Binding an antibody Fv to pyruvate synthase subunit PorD

The target is PorD, a ferredoxin-like subunit of pyruvate synthase.

Target sequence: MAFNGGVVSEPGSTRRNKTGSWRTFKPILDKEKCNDCDNCIMFCPEGVINKEHDINYDFCKGCGICAEECPVEAIKMIRE

Starting Fv: VH: QVQLVQSGSELKKPGASVKVSCKASEYSFGSLILNWVKQAPGQGFEWMGWIIAFNGRQTYAQGFTGRFVFSLDTSVSTAYLQISSLKAEDTATYYCANRKRSTLQYWGQGTTVTVSS VL: DVVMTQTPPSLPVNPGEPASISCRSSQSLVNSKGNNYLHWYLQKPGQSPQLLIYKASNRFSGVPDRFSGSGSGTDFTLKISWVEAEDVGVYFCSQGLGDSSTFGGGTKLEIK

Predicted structure:
Amino acid sequence: MAFNGGVVSEPGSTRRNKTGSWRTFKPILDKEKCNDCDNCIMFCPEGVINKEHDINYDFCKGCGICAEECPVEAIKMIRE
Amino acid sequence: QVQLVQSGSELKKPGASVKVSCKASEYSFGSLILNWVKQAPGQGFEWMGWIIAFNGRQTYAQGFTGRFVFSLDTSVSTAYLQISSLKAEDTATYYCANRKRSTLQYWGQGTTVTVSS
Amino acid sequence: DVVMTQTPPSLPVNPGEPASISCRSSQSLVNSKGNNYLHWYLQKPGQSPQLLIYKASNRFSGVPDRFSGSGSGTDFTLKISWVEAEDVGVYFCSQGLGDSSTFGGGTKLEIK
């Protein structure tokens, strides 16, 4: 698994449009496995994961942090 | 598995500045939450804060909100810790470490900064 | 601010004997689902720290089974069933609940 987050722009250049079309991989969250630790919400750089653990794919850039931080591996990065 | 390689140790005078680098595996850089940790000689660890490599969002621990600046150069997969107006109490080994699943799993080898008058 | 208190600060042990290290947190480290965000690290002489135990009781990859962790909430223990010369170093507990990483003061394990 290799993600560079799908982002080719400089850090911080993120909010001009719907940025989800830039990603190569997207996170899939399995709510059955989730233990509600909220690491994914806390560290999502774009703030696209809500308290119900739904991911707003319109703005998710595919950085993979949520999958890396999930202690129960409830989040997988899949190729689009 | 990320590997973190830090810049070499530095001897500085009070009032100078230092910039410590932490270079990461390029293909994984944007997924890293890089933490900086201070270990003064013979002491335990003080967590200094983190920076998200993806977009530079950062947090500083209380006590590290003034003279300490985290930054990134994504073109070379590198994070930096800059300490300005160095004081003797800044003498320490500084580590970068990647946070994964609530732990600091991957640590750089450390950079010792010695501030001596 | 979470304060982590380790005891003892120094632990001289004969080879082959057991060792036990205590860590107390000023706040509960258990989340709403019962997971304890308490971790143990070892810093061998001249080295950077390495993770030993995560989430109170889980051995990290490559850690011998003579190391075990226990506890919940605010009180945690690291045990070494029998101490070997390679175990020398400073042991740190750390909390990982939330976005910070607060460390205990350390326990220096030495061979008598």
């Amino acid at each position: 698994m290799a993600f560079n987050g799908g982002v080719v722009s400089e850090p911080g250049s993120t909010r001009r449009n719907k940025t989800g079309s830039w990603r190569t991989f997207k996170p899939i969250l399995d709510k059955e496995k989730c233990n509600d630790c909220d690491n994914c919400i806390m560290f999502c750089p774009e703030g696209v994961i809500n308290k119900e653990h739904d991911i707003n794919y319109d703005f998710c850039k595919g950085c993979g942090i949520c999958a890396e931080e999930c202690p129960v591996e409830a989040i997988k990065m899949i190729r689009e | 598995q990320v590997q973190l390689v830090q810049s070499g140790s530095e001897l500085k005078k009070p009032g100078a500045s230092v910039k410590v680098s932490c270079k990461a595996s390029e293909y994984s850089f944007g997924s890293l939450i890089l933490n900086w940790v201070k270990q003064a000689p013979g002491q335990g660890f003080e967590w200094m804060g983190w920076i998200i490599a993806f977009n530079g969002r950062q947090t500083y621990a209380q006590g590290f909100t003034g003279r300490f600046v985290f930054s990134l150069d994504t073109s070379v997969s590198t994070a930096y810790l800059q300490i300005s107006s160095l004081k003797a109490e800044d003498t320490a080994t500084y580590y970068c470490a990647n946070r994964k699943r609530s732990t600091l799993q991957y640590w750089g080898q450390g950079t010792t900064v010695t501030v001596s008058s | 601010d979470v304060v982590m208190t380790q005891t003892p600060p120094s632990l001289p042990v004969n080879p082959g004997e057991p060792a036990s290290i205590s860590c107390r947190s000023s706040q509960s480290l258990v989340n709403s689902k019962g997971n304890n965000y308490l971790h143990w690290y070892l810093q061998k002489p001249g080295q950077s720290p390495q993770l030993l135990i995560y989430k109170a009781s889980n051995r990290f990859s490559g850690v011998p089974d003579r190391f075990s962790g226990s506890g919940s909430g605010t009180d945690f223990t690291l045990k070494i069933s029998w101490v070997e010369a390679e175990d020398v170093g400073v042991y740190f507990c750390s909390q990982g609940l939330g976005d910070s990483s607060t460390f205990g003061g350390g326990t220096k394990l030495e061979i008598k």

The site on PorD has a nonpolar patch formed by M42, F43, P45 and I65. Nearby lie acidic E68 and E69 on a helix, a loop carrying P71 and E73, and another carrying N35, D36 and C37. Antibody residues are marked heavy or light and numbered sequentially along each chain. All structures and effects on binding here come from computation, not experiment.

Problem: Determine whether heavy F54→Y is predicted to retain, exceed or fall short of the binding of the starting design.

Solution: It retains it. In CDR-H2, phenylalanine rests against target P45, K61 and C63. Tyrosine keeps the P45 and C63 contacts, and its hydroxyl appears to add little. The starting design remains the running best.

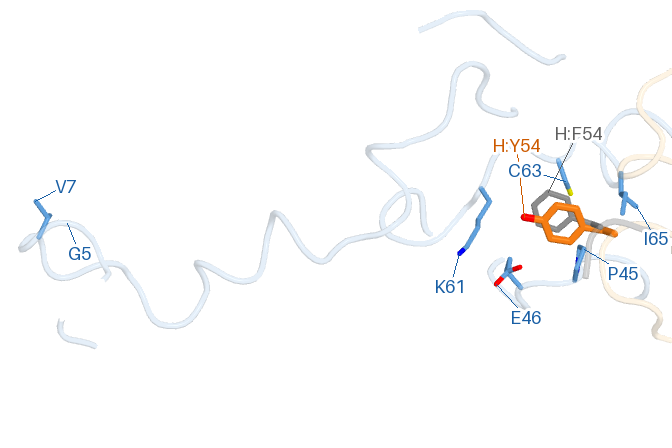
Heavy F54→Y near target P45, K61 and C63, with the old side chain gray, the new one orange and target residues blue. These views use one predicted model apiece and draw its polar contacts as dashes; the text goes by what most predictions agree on, which may be fewer bonds.

Problem: Say whether light Y37→R hurts or helps predicted binding.

Solution: It hurts greatly. This CDR-L1 tyrosine only grazes target N35, C37 and P71, yet the arginine candidate cannot be placed reliably. Such faint contacts do not explain so large a loss.

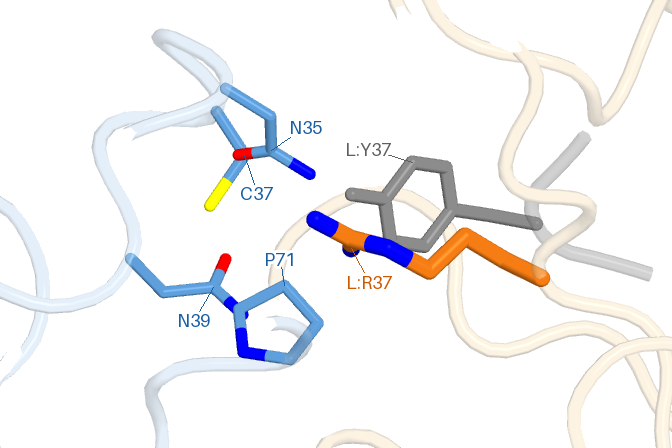
Light Y37→R near target N35, C37, N39 and P71.

Problem: Does combining heavy S31→D, F54→V and S102→K improve predicted binding?

Solution: No, it makes it far worse, and the pose is uncertain. Heavy S31 lies near target I65 and E68, where an aspartate might be repelled. Valine removes the ring that covers target P45, and lysine replaces a small serine hydrogen-bonded to target N39. Any of these could contribute.

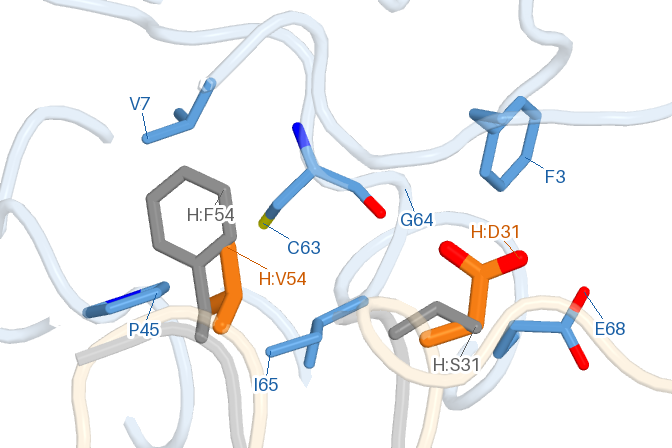
Heavy F54→V and S31→D, laid onto the earlier design's pose, near target P45, C63, I65 and E68.

Problem: Does the heavy N55→L candidate lose or gain predicted affinity relative to the running best?

Solution: It loses predicted affinity. The CDR-H2 asparagine touches target P45 and hydrogen-bonds to its backbone. Leucine cannot make that bond, a possible cause, although there is no dependable structure to check.

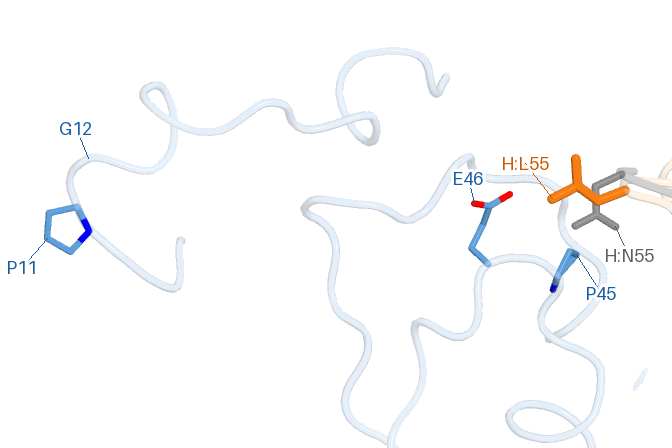
Heavy N55→L near target P45 and E46.

Problem: Does light S32→K tend to improve or spoil modelled binding?

Solution: It tends to improve it. The CDR-L1 serine has no steady partner, whereas lysine reaches target D36, whose negative charge probably suits it. Light K33 also gains a hydrogen bond to the target C34 backbone, and light N35 one to target N35, while heavy S102 loses its bond to target N39. This candidate becomes the running best.

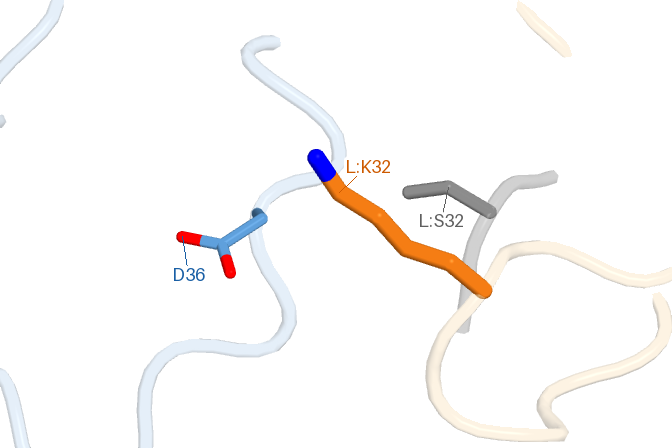
Light S32→K near target D36.

Problem: Does heavy G30→Y weaken predicted binding?

Solution: No, it looks unaffected. The CDR-H1 glycine skims target C63 and I65, and even the much larger tyrosine only brushes I65. The ring apparently finds little to cover, and the mutation is dropped.

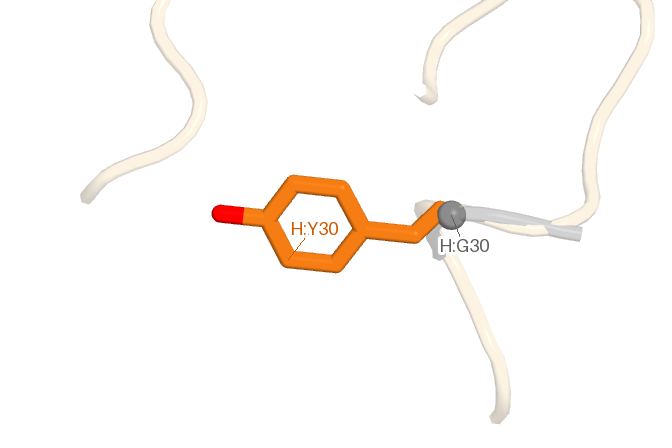
Heavy G30→Y, with no target residue close enough to draw.

Problem: Determine whether heavy W50→I retains, exceeds or falls short of the computed binding of the running best.

Solution: It falls short. Both side chains meet target F43 from CDR-H2, but the broad indole probably suits that ring better than a small branched chain does. The hydrogen bond between light N35 and target N35 also disappears.

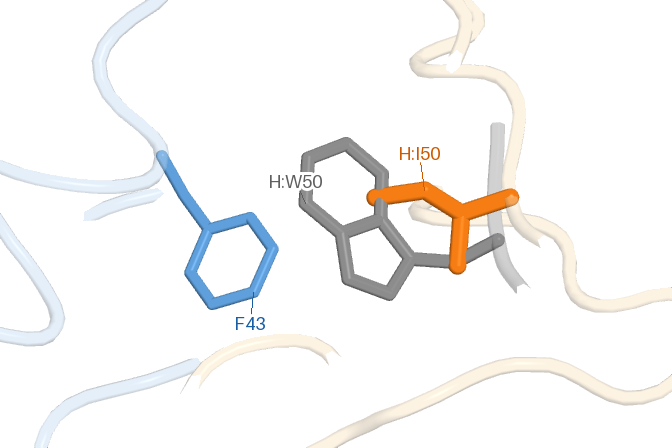
Heavy W50→I near target F43.

Problem: Say whether light D99→E hurts or helps predicted binding.

Solution: Neither. The CDR-L3 aspartate lies against target M42 and F43. Glutamate keeps only M42, while heavy I52 picks up contact with target P45. A longer acid seems to offer these nonpolar residues nothing extra, and aspartate stays.

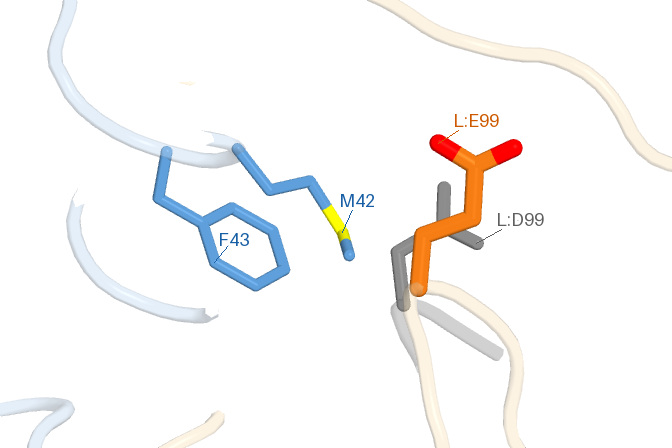
Light D99→E near target M42 and F43.

Problem: Does heavy R101→Y improve modelled binding?

Solution: No, it makes it much worse. This CDR-H3 arginine hydrogen-bonds through its backbone to target E68 and E69, leans on P71 and forms a salt bridge with E73. Tyrosine cannot supply the positive charge, which may be why no reliable pose emerges.

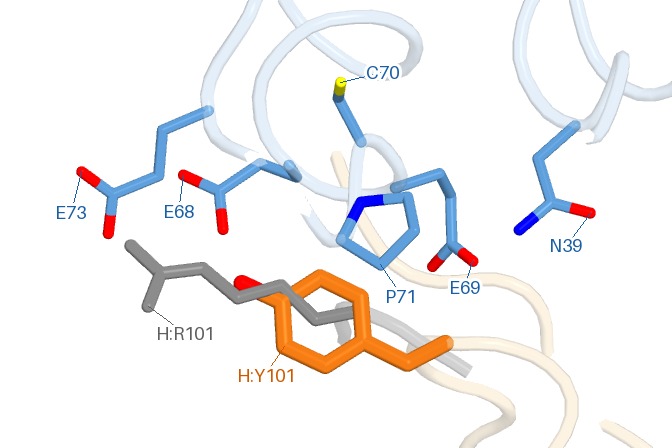
Heavy R101→Y near target E68, E69, P71 and E73.

Problem: Is light N31→L expected to lose or gain affinity relative to the running best?

Solution: It is expected to gain. In CDR-L1, a hydrogen bond to the target N35 backbone gives way to packing against target N35 and C37, suggesting that this loop welcomes a nonpolar neighbor. Heavy R57 gains a hydrogen bond to the target C44 backbone, and heavy R99 one to target N39. Light K33 loses its links to target C34 and D36, and heavy R101 its backbone bond to target E68. Leucine is carried forward.

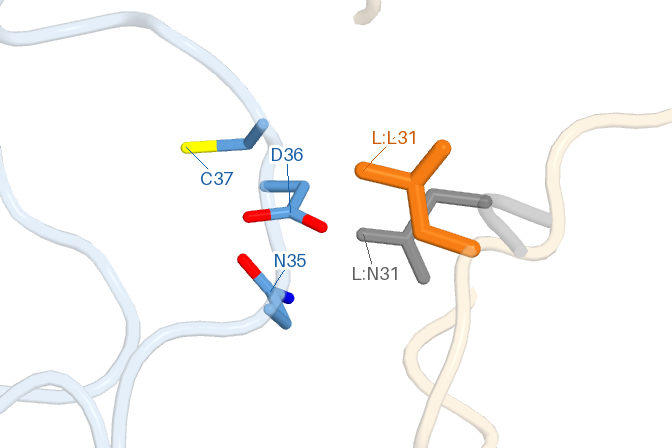
Light N31→L near target N35, D36 and C37.

Problem: Do heavy S31→I, I52→L and F54→Y together tend to improve or spoil predicted binding?

Solution: They tend to improve it. Heavy I31 settles against target I65 and E68, where serine made little contact. Heavy L52 keeps target F43 and P45, and heavy Y54 trades target K61 for I65. Heavy N55 loosens from target P45. Fuller burial of target I65 is a plausible reason, but no single mutation can be credited, and tyrosine alone was neutral earlier. All three join the running best.

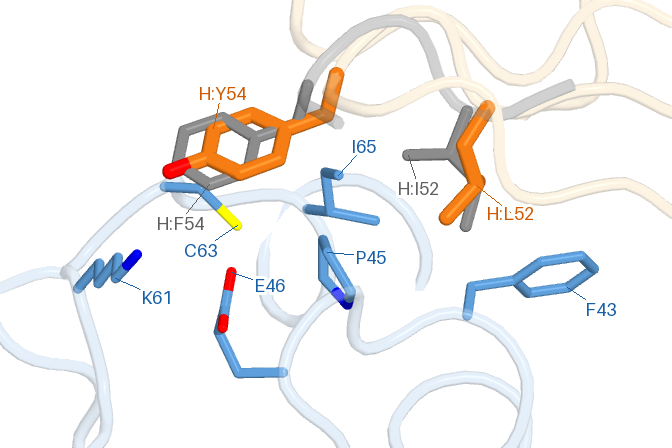
Heavy F54→Y and I52→L near target F43, P45, C63 and I65.

Problem: Does heavy N55→D weaken computed binding?

Solution: No, it looks unchanged. Heavy N55 now only grazes target P45, as does aspartate. Heavy R57 shifts a hydrogen bond from the target C44 backbone to that of F43. Given the earlier leucine result, this position may prefer a small polar residue, though its neighbors have since changed. Asparagine stays.

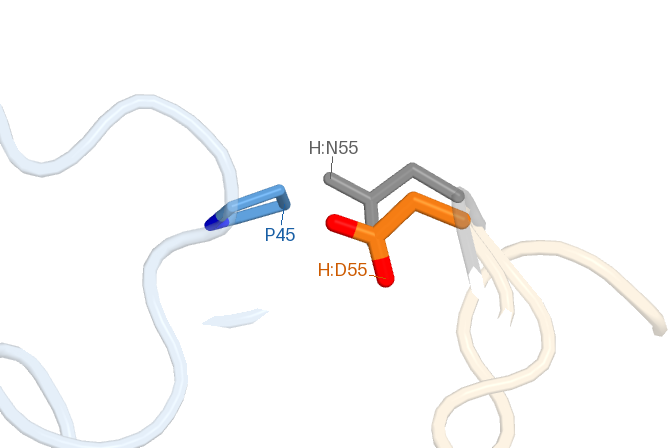
Heavy N55→D near target P45.

Problem: Determine whether heavy I33→L, L52→V and Y54→W together retain, exceed or fall short of the predicted binding of the running best.

Solution: They fall far short. Heavy L33 still meets target F43 and E69, but the shorter heavy V52 scarcely reaches target F43 and P45. Heavy W54 gains a hydrogen bond to target E46 while leaving I65. Looser coverage of the nonpolar patch may outweigh the new bond, though the three effects cannot be separated.

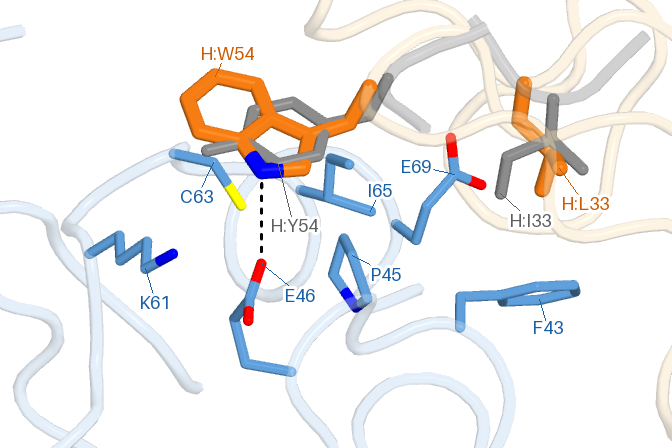
Heavy Y54→W and I33→L near target F43, P45, E46, I65 and E69.

Problem: Say whether heavy S102→K with light K32→H and D99→L hurts or helps modelled binding.

Solution: It hurts greatly. Light K32 by now forms a salt bridge with target D36, which histidine loses, and light L31 and N35 lose interactions with target N35. Light L99 keeps target M42 and F43, while heavy K102 presses against target N39 and P71. The loosening of CDR-L1 may be responsible. Heavy S102→K also appears in an earlier large loss, but is never tested alone.

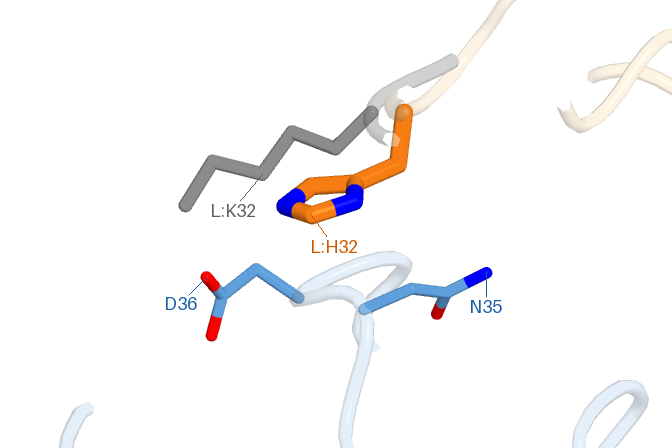
Light K32→H near target N35 and D36, with the old binder laid onto the new pose.

Problem: Does light N35→D improve predicted binding?

Solution: No, it is roughly neutral. Both CDR-L1 side chains hydrogen-bond to target N35, so an oxygen able to accept that bond may be enough. The running best keeps asparagine.

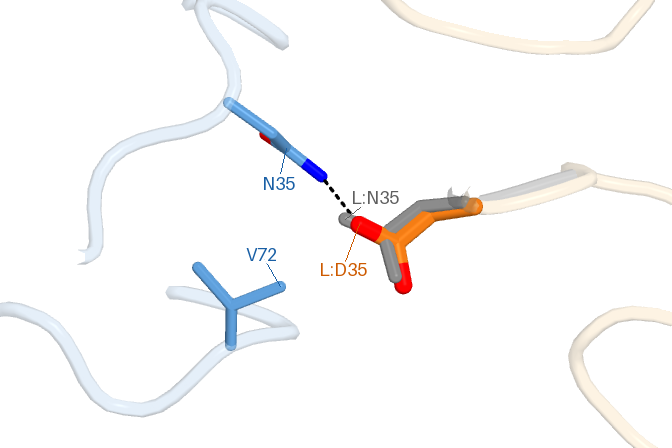
Light N35→D near target N35 and V72.

Problem: Does light V30→Q lose or gain predicted affinity relative to the running best?

Solution: Neither gain nor loss. This CDR-L1 position has no lasting target contact with either side chain, which probably explains its tolerance. Valine stays.

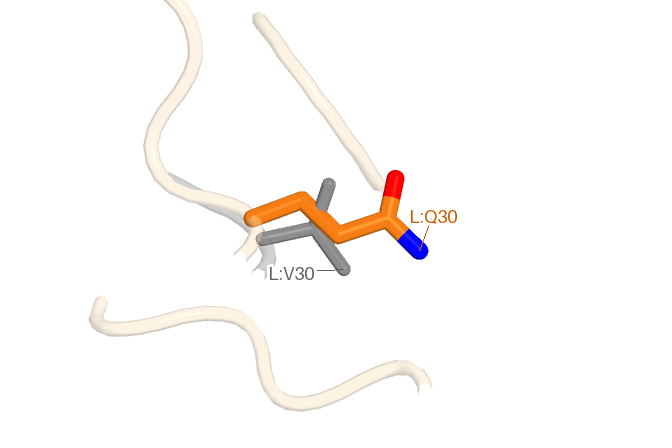
Light V30→Q, with no target residue close enough to draw.

The overall best design carries light S32→K and N31→L with heavy S31→I, I52→L and F54→Y. It is predicted to bind far better than the start, with moderate confidence in the modelled interface.

Final Fv: VH: QVQLVQSGSELKKPGASVKVSCKASEYSFGILILNWVKQAPGQGFEWMGWILAYNGRQTYAQGFTGRFVFSLDTSVSTAYLQISSLKAEDTATYYCANRKRSTLQYWGQGTTVTVSS VL: DVVMTQTPPSLPVNPGEPASISCRSSQSLVLKKGNNYLHWYLQKPGQSPQLLIYKASNRFSGVPDRFSGSGSGTDFTLKISWVEAEDVGVYFCSQGLGDSSTFGGGTKLEIK

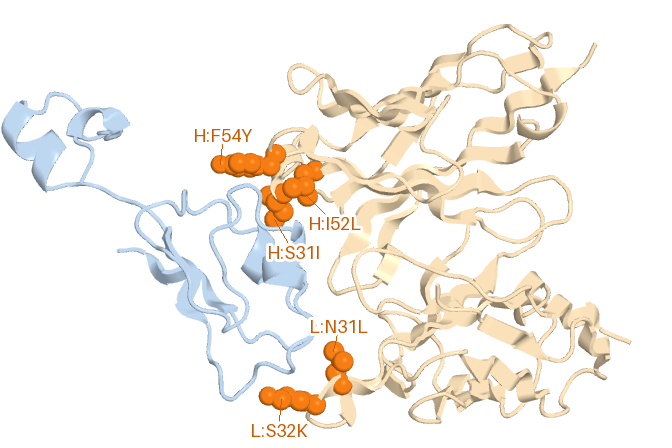
The final complex, with the target pale blue, the binder pale orange and side chains that differ from the start as orange spheres.

On the nonpolar patch of target F43, P45 and I65, the predictions favor close coverage by aliphatic heavy I31, I33 and L52 and aromatic heavy W50 and Y54. Around it they favor positive charges facing acids: heavy K100 at target E68, heavy R101 at target E73 and light K32 at target D36. Heavy R57 and R99 add hydrogen bonds. Along target N35 and C37, they favor nonpolar light L31, aromatic light Y37 and a hydrogen-bonding residue at light 35.

The predictions disfavor replacing heavy W50 with isoleucine, heavy R101 with tyrosine, heavy N55 with leucine or light Y37 with arginine. Valine at heavy 52 or 54, aspartate at heavy 31, lysine at heavy 102 and histidine at light 32 are also suspect, though seen only in combinations. The mutations tried at position 30 of either chain, which hardly reaches the target, offer no predicted gain.